# A minibinder against a DUF4440 protein

Our target is a DUF4440 domain-containing protein from Pseudomonadota. Its binding site takes in a strand, a neighbouring helix and several loops with aromatic residues.

Here is the target: MNETDHLWDLERRFWLRGPEHFARALDPECVMVFPFGVLRGPAIAASLEGAPRWASVEMDERTLAQPTGELAVLAYRASGRRDGEAPYEAWCSSTYRRDGPGWRLVQHQQTPLQGTST

And here is our starting minibinder, 67 residues long: SLEMHRRIMGRVKYLAATDPSEALRLLNSTISRAERATDPEEKKSLEDIAIDAARYIGVNVLSFYKA

Predicted complex (target, then binder):
């Protein structure tokens, strides 16, 4: 699996995996931005405790940029689904820093799609 | 301390229902205080509070928005 495929696999795993993936691939200084505000690294794993994970996710409209060999920026449109529910859709960005042979997530943001169109 | 824990968690629960952005700010402030604390008992107390606050916010504020 090439490095680009690996980064997209890591992103998918953040949607589908529980705390054990976060322990491995989440940077302690990670910052996540949601419509209600900011969630910082120490709180991210704890905030997932008890919450259901997504049963599936599709990631479309993908863009990957590497401004340096130490940083990768992923942008995409997510469609996440839990059993029996309408999909949650958002434009997303994630930034990874290289950490030895691997990558750690340092930034993530979701911009939910509005359910209303004109 | 137990009293500090109850006070902060009471504010977190109130804010989660009335002003979710402020709930997240209080969580982040608590984390920052724990990071800066030099007294081990105070640091542990603030860390425990941050964990409990994060769990509450995760269930009650962020359940729709998690990656």

Both the structures and the binding effects are model predictions, so experiments could show otherwise. Each trial edits the best binder so far, which we call the parent, and is compared with it.

## Around target Arg40 and the neighbouring loops

We begin with N28H. Asn28, on the binder's second helix, hydrogen-bonds to the backbone of target Val38 and rests against target Arg40. The predicted hold is looser, so the parent stays. The variant has no reliable placement, but histidine's ring may be a poor substitute for the small amide.

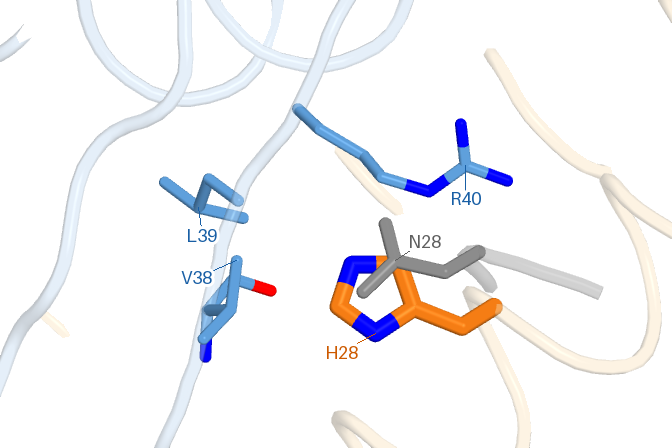
N28H beside target Val38, Leu39 and Arg40, with the old side chain gray, the new one orange and target residues blue. Each close-up shows one of several predicted models, with close polar atoms joined by dashes; the discussion ignores those that don't recur across predictions.

Binder Ile31 only grazes target Arg40, Pro42 and Ala43. After I31E, the binder is expected to bind about as before, and we keep the parent. Glutamate forms a salt bridge with target Arg40, but packing shifts elsewhere, and the gains and losses may cancel.

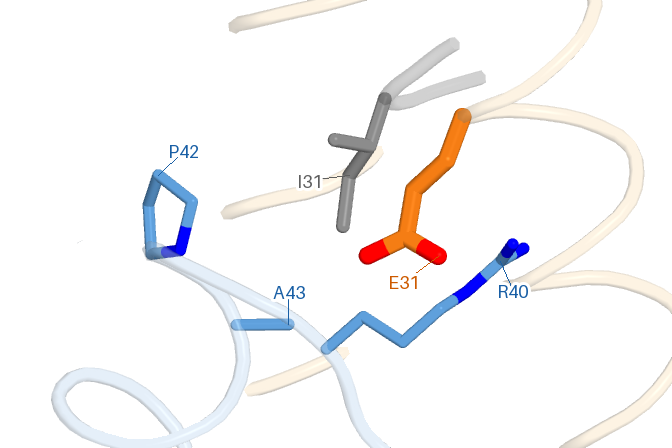
I31E near target Arg40, Pro42 and Ala43.

Let's talk about A50V+F64P. Ala50, on the binder's third helix, has no steady target contact, and Phe64, in its tail, brushes target Tyr88. The pair helps predicted binding and gives us a new parent. Val50 just reaches target Pro42, while Pro64 skims target Trp54, Arg82 and Tyr88. Such light contacts explain little. Proline may stiffen the tail, but we cannot credit either edit alone.

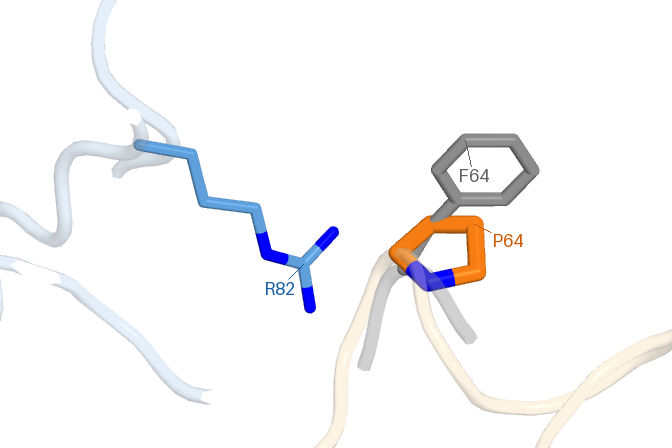
F64P near target Arg82.

## Along the target's helix and strand

Next comes S21W+R55H. Binder Ser21 hydrogen-bonds to the backbone of target Phe36, and binder Arg55 forms a salt bridge with target Glu49. The prediction is weakened binding, so both edits are dropped. Tryptophan only grazes target Phe36, and histidine lies against target Gly50. Losing either polar interaction could account for the decline.

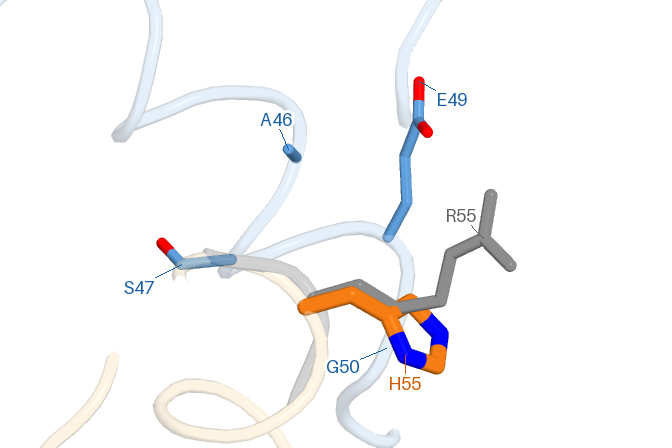
R55H near target Ala46, Ser47, Glu49 and Gly50.

Variant A54N replaces a binder methyl group nestled against Ala43 and Ala46 on the target's helix. Computed affinity falls far below the parent's, and we discard the edit. No dependable pose emerges. The helices probably sit too close to admit a larger, polar side chain.

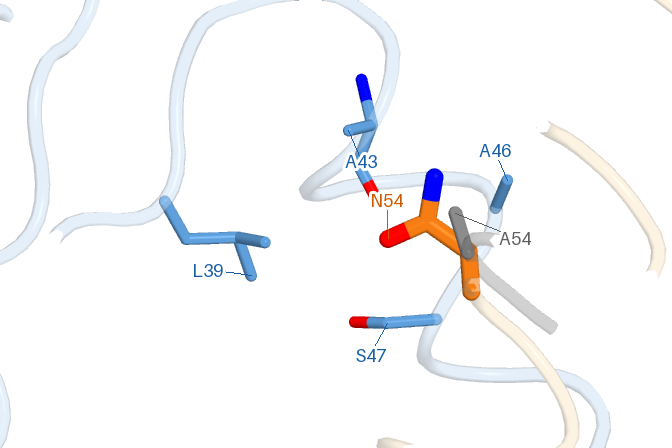
A54N among target Leu39, Ala43, Ala46 and Ser47.

Our next entry is I31V+V59K. In this parent, binder Ile31 contacts target Arg40, and binder Val59 contacts target Gly50. Modelled binding shows essentially no change, so the parent stands. Val31 meets target Pro42 instead, and Lys59 keeps the glycine contact, suggesting some tolerance at both positions.

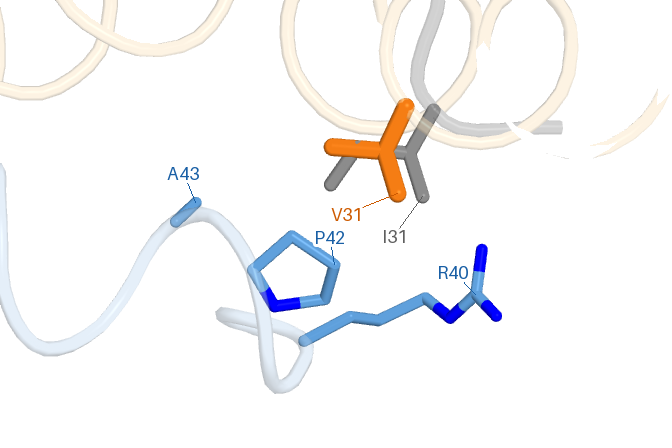
I31V near target Arg40, Pro42 and Ala43.

Now the change is N28Y, replacing the asparagine bonded to target Val38. The predicted hold is far looser, and the edit is dropped. Tyrosine lies against target Arg40 and bonds to its backbone instead. Meanwhile, binder Glu35 loses its salt bridge to that arginine, and binder Leu27 and Ile31 lose packing. The large ring seems to displace its neighbours.

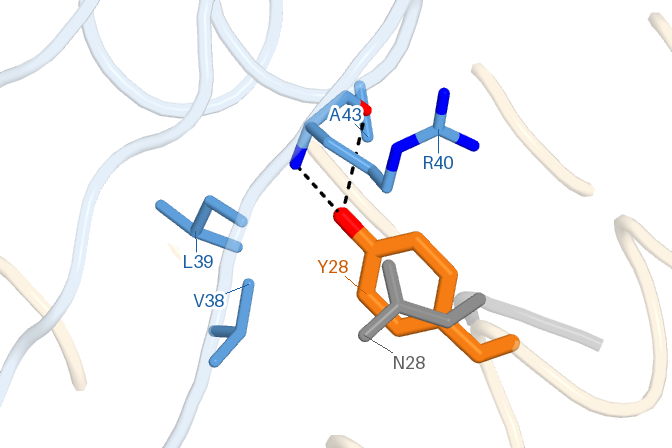
N28Y beside target Val38, Leu39, Arg40 and Ala43.

Binder Glu35 pairs with target Arg40, and binder Ala54 fits against target Ala43 and Ala46. After E35D+A54I, the binder is expected to bind far more loosely, so we keep the parent. The variant cannot be placed with confidence. Aspartate may fall short of the arginine, isoleucine may crowd the helix, or both.

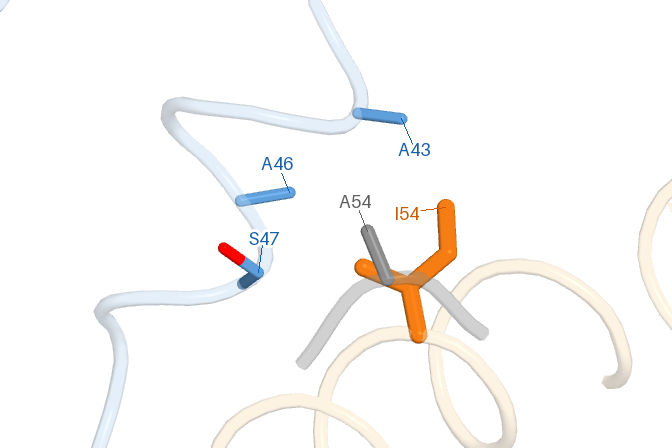
A54I near target Ala43, Ala46 and Ser47.

Let's turn to S21Y+L27Y. Binder Ser21 bonds to the backbone of target Phe36, and binder Leu27 leans on target Ala43. The pair badly hurts predicted binding and is set aside. With no trustworthy pose, we can only suspect that the rings are too bulky or that the serine's bond is missed.

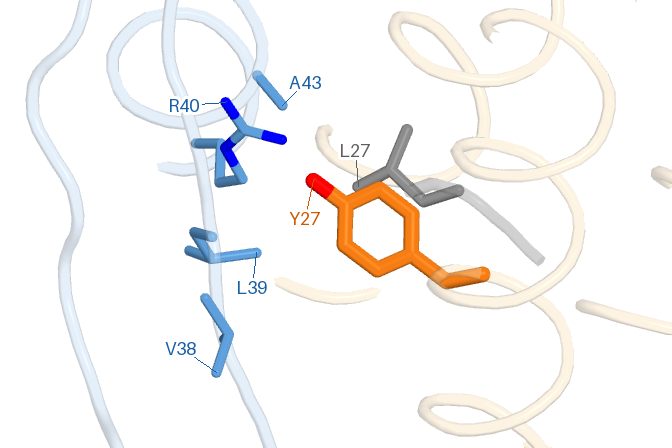
L27Y beside target Val38, Leu39, Arg40 and Ala43.

N28D+A54Y changes both the amide bonded to target Val38 and the methyl facing target Ala43 and Ala46. The prediction is greatly weakened binding, and the parent stays. The bound arrangement is uncertain. Aspartate lacks the amide's hydrogen-bond donor and tyrosine needs far more room, so either could be responsible.

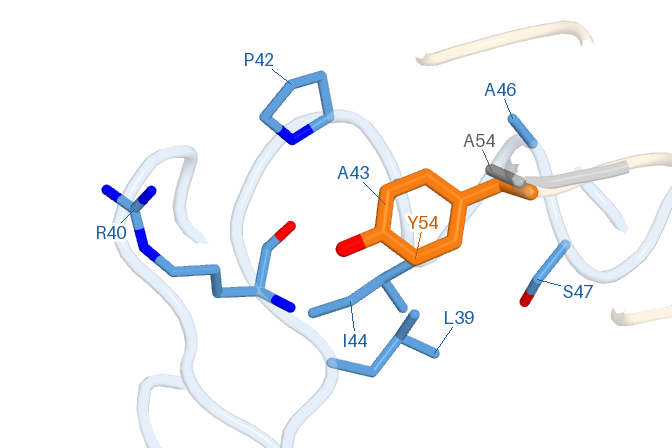
A54Y laid onto the parent's pose, near target Leu39, Ala43, Ala46 and Ser47.

Variant I51V shortens a binder side chain that rests on target Ala46. Computed affinity increases, and this becomes the parent. Valine now hardly reaches that alanine. Binder Asn28 regains contact with target Arg40, while binder Ala67 loses a backbone hydrogen bond to target Arg53. These contacts don't clearly explain the gain, though less bulk may let the helices settle together.

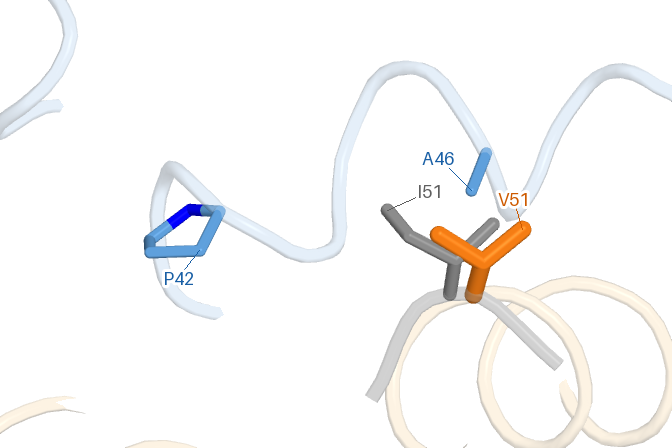
I51V near target Pro42 and Ala46.

Another entry is L24F+A54E. Binder Leu24 covers target Phe36 and Gly37, and binder Ala54 faces the target's helix. Modelled binding takes a large step back, so neither edit is kept. There is no reliable pose, but burying a charge against alanines is probably costly, and phenylalanine may add crowding.

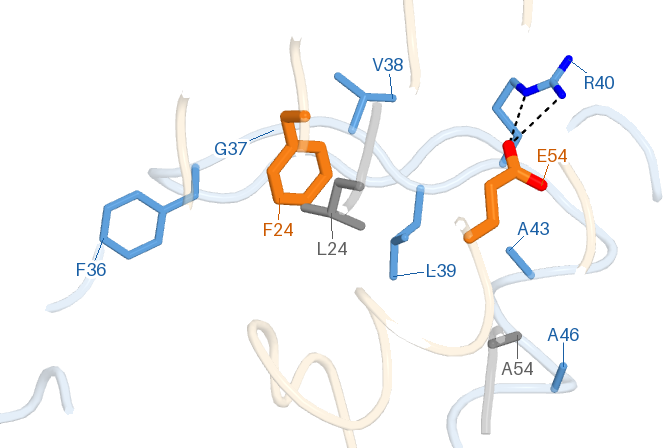
L24F+A54E with target Phe36, Gly37, Ala43 and Ala46.

## The helix's end and the binder's tail

Here the change is R55D. Binder Arg55 lies along target Ala46 and Glu49, pairing with the latter's charge. The predicted hold is looser, so arginine stays. Aspartate makes only glancing contacts with this stretch, and binder Pro20 loses its packing against target Phe36. The likely cost is trading a salt bridge for a short, like-charged side chain.

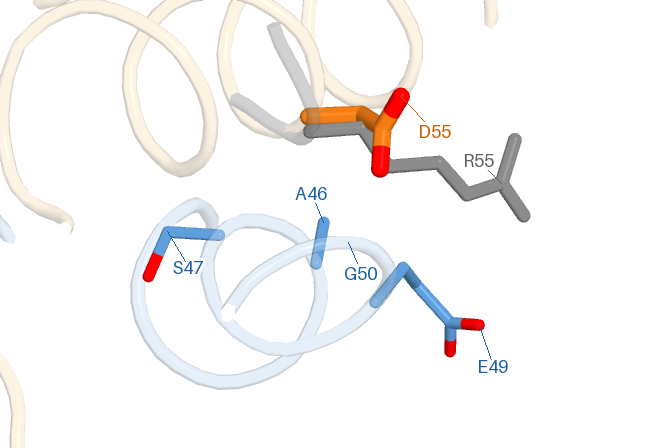
R55D near target Ala46, Ser47, Glu49 and Gly50.

Binder Ala54 meets target Ala43 and Ala46, while the binder's terminal Ala67 touches target Trp15 and His108. After A54V+A67N, binding is expected to be far looser, and we keep the parent. No convincing pose is found. Even valine may be too large at position 54, although the tail edit could contribute.

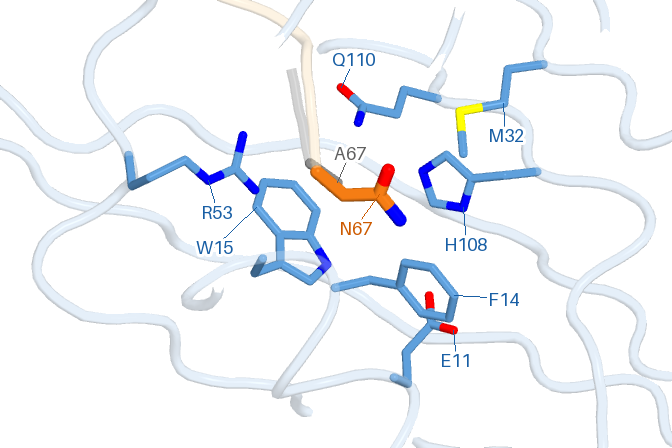
A67N among target Phe14, Trp15, Arg53 and His108.

Let's look at L24F+A54L, which alters the leucine over target Phe36 and Gly37 and the alanine against the target's helix. It severely hurts predicted binding and is dropped. Placement is again uncertain. Both replacements are hydrophobic, which points to size or shape as the problem.

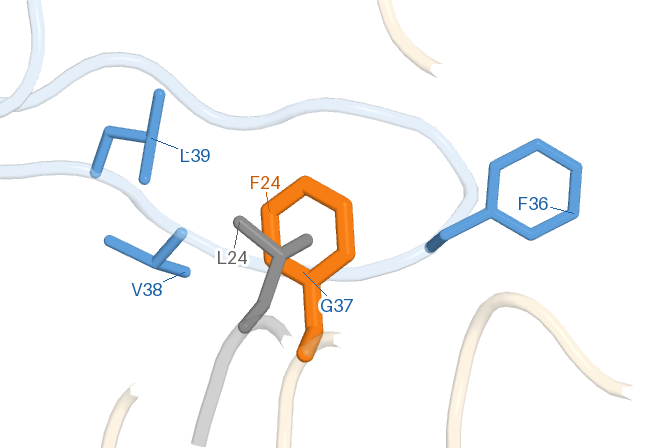
L24F beside target Phe36, Gly37, Val38 and Leu39.

## The aromatic patch and target Arg40

Consider N28Q+Y65E. Binder Asn28 bonds to target Val38. Binder Tyr65 sits among target Phe34, Pro35, Phe36, Tyr88 and Pro112, with a backbone hydrogen bond to target Gln110. The prediction is much weaker binding, so the parent stands. We have no dependable new contacts to inspect. Glutamine may overshoot its partner, and glutamate probably suits that nonpolar patch poorly.

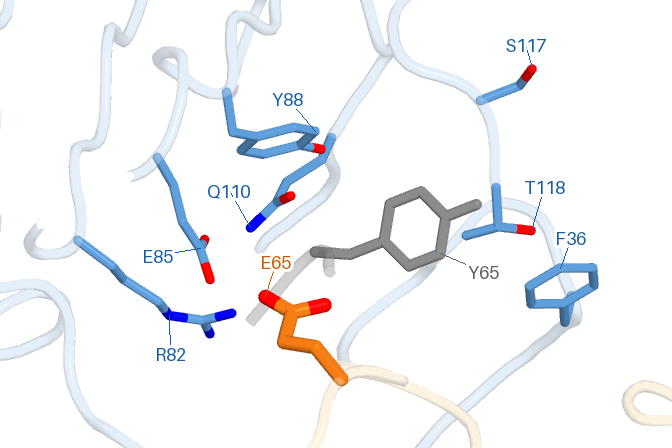
Y65E laid onto the parent's pose, near target Phe36, Arg82, Tyr88 and Gln110.

Variant I31L+V51A changes binder Ile31, which contacts target Arg40 and Pro42, and binder Val51, which grazes target Ala46. Computed affinity increases, and both edits are kept. The new side chains retain those contacts. Binder Ser32 gains a hydrogen bond to target Arg40, while binder Asn28 stops packing against it. The new bond may help, but we cannot separate the two edits.

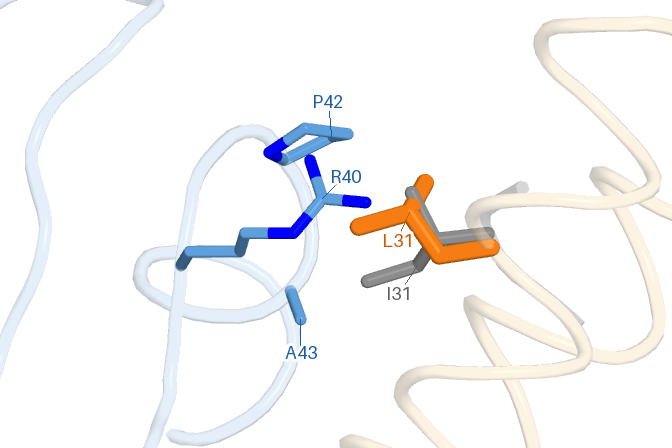
I31L near target Arg40, Pro42 and Ala43.

## The whole interface

The best design carries I31L+A50V+I51A+F64P and is predicted to bind far better than the start.

Its sequence is: SLEMHRRIMGRVKYLAATDPSEALRLLNSTLSRAERATDPEEKKSLEDIVADAARYIGVNVLSPYKA

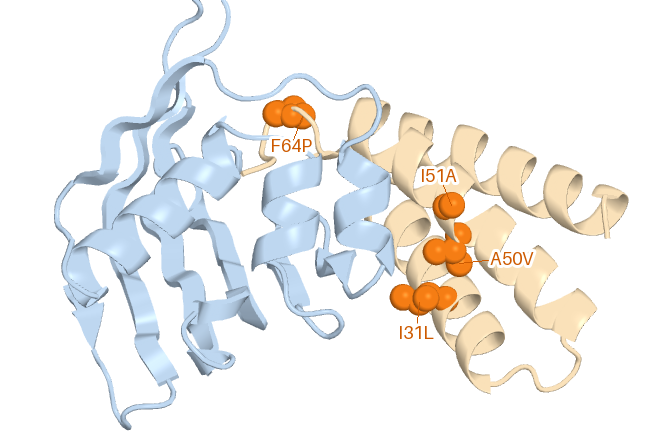
The final complex, with the target pale blue, the binder pale orange and side chains that differ from the start as orange spheres.

So what does this target want? On the binder's second helix, the predictions favor small polar side chains that reach the target's backbone: Asn28 for target Val38 and, less certainly, Ser21 for target Phe36. Binder leucines 24, 27 and 31 supply packing, while binder Ser32 and Glu35 engage target Arg40.

On the third helix, they favor alanine at 54, something smaller than isoleucine at 51, and arginine at 55 opposite target Glu49. In the favored tail, Pro64 precedes Tyr65, whose ring occupies the target's aromatic patch, and backbone hydrogen bonds reach target Arg53, Trp54, Arg82 and Gln110.

The predictions argue against rings at binder position 28, a negative charge at 55 and, above all, extra bulk at 54. Every variant that enlarges that alanine is predicted to bind far worse, although only asparagine is tested alone.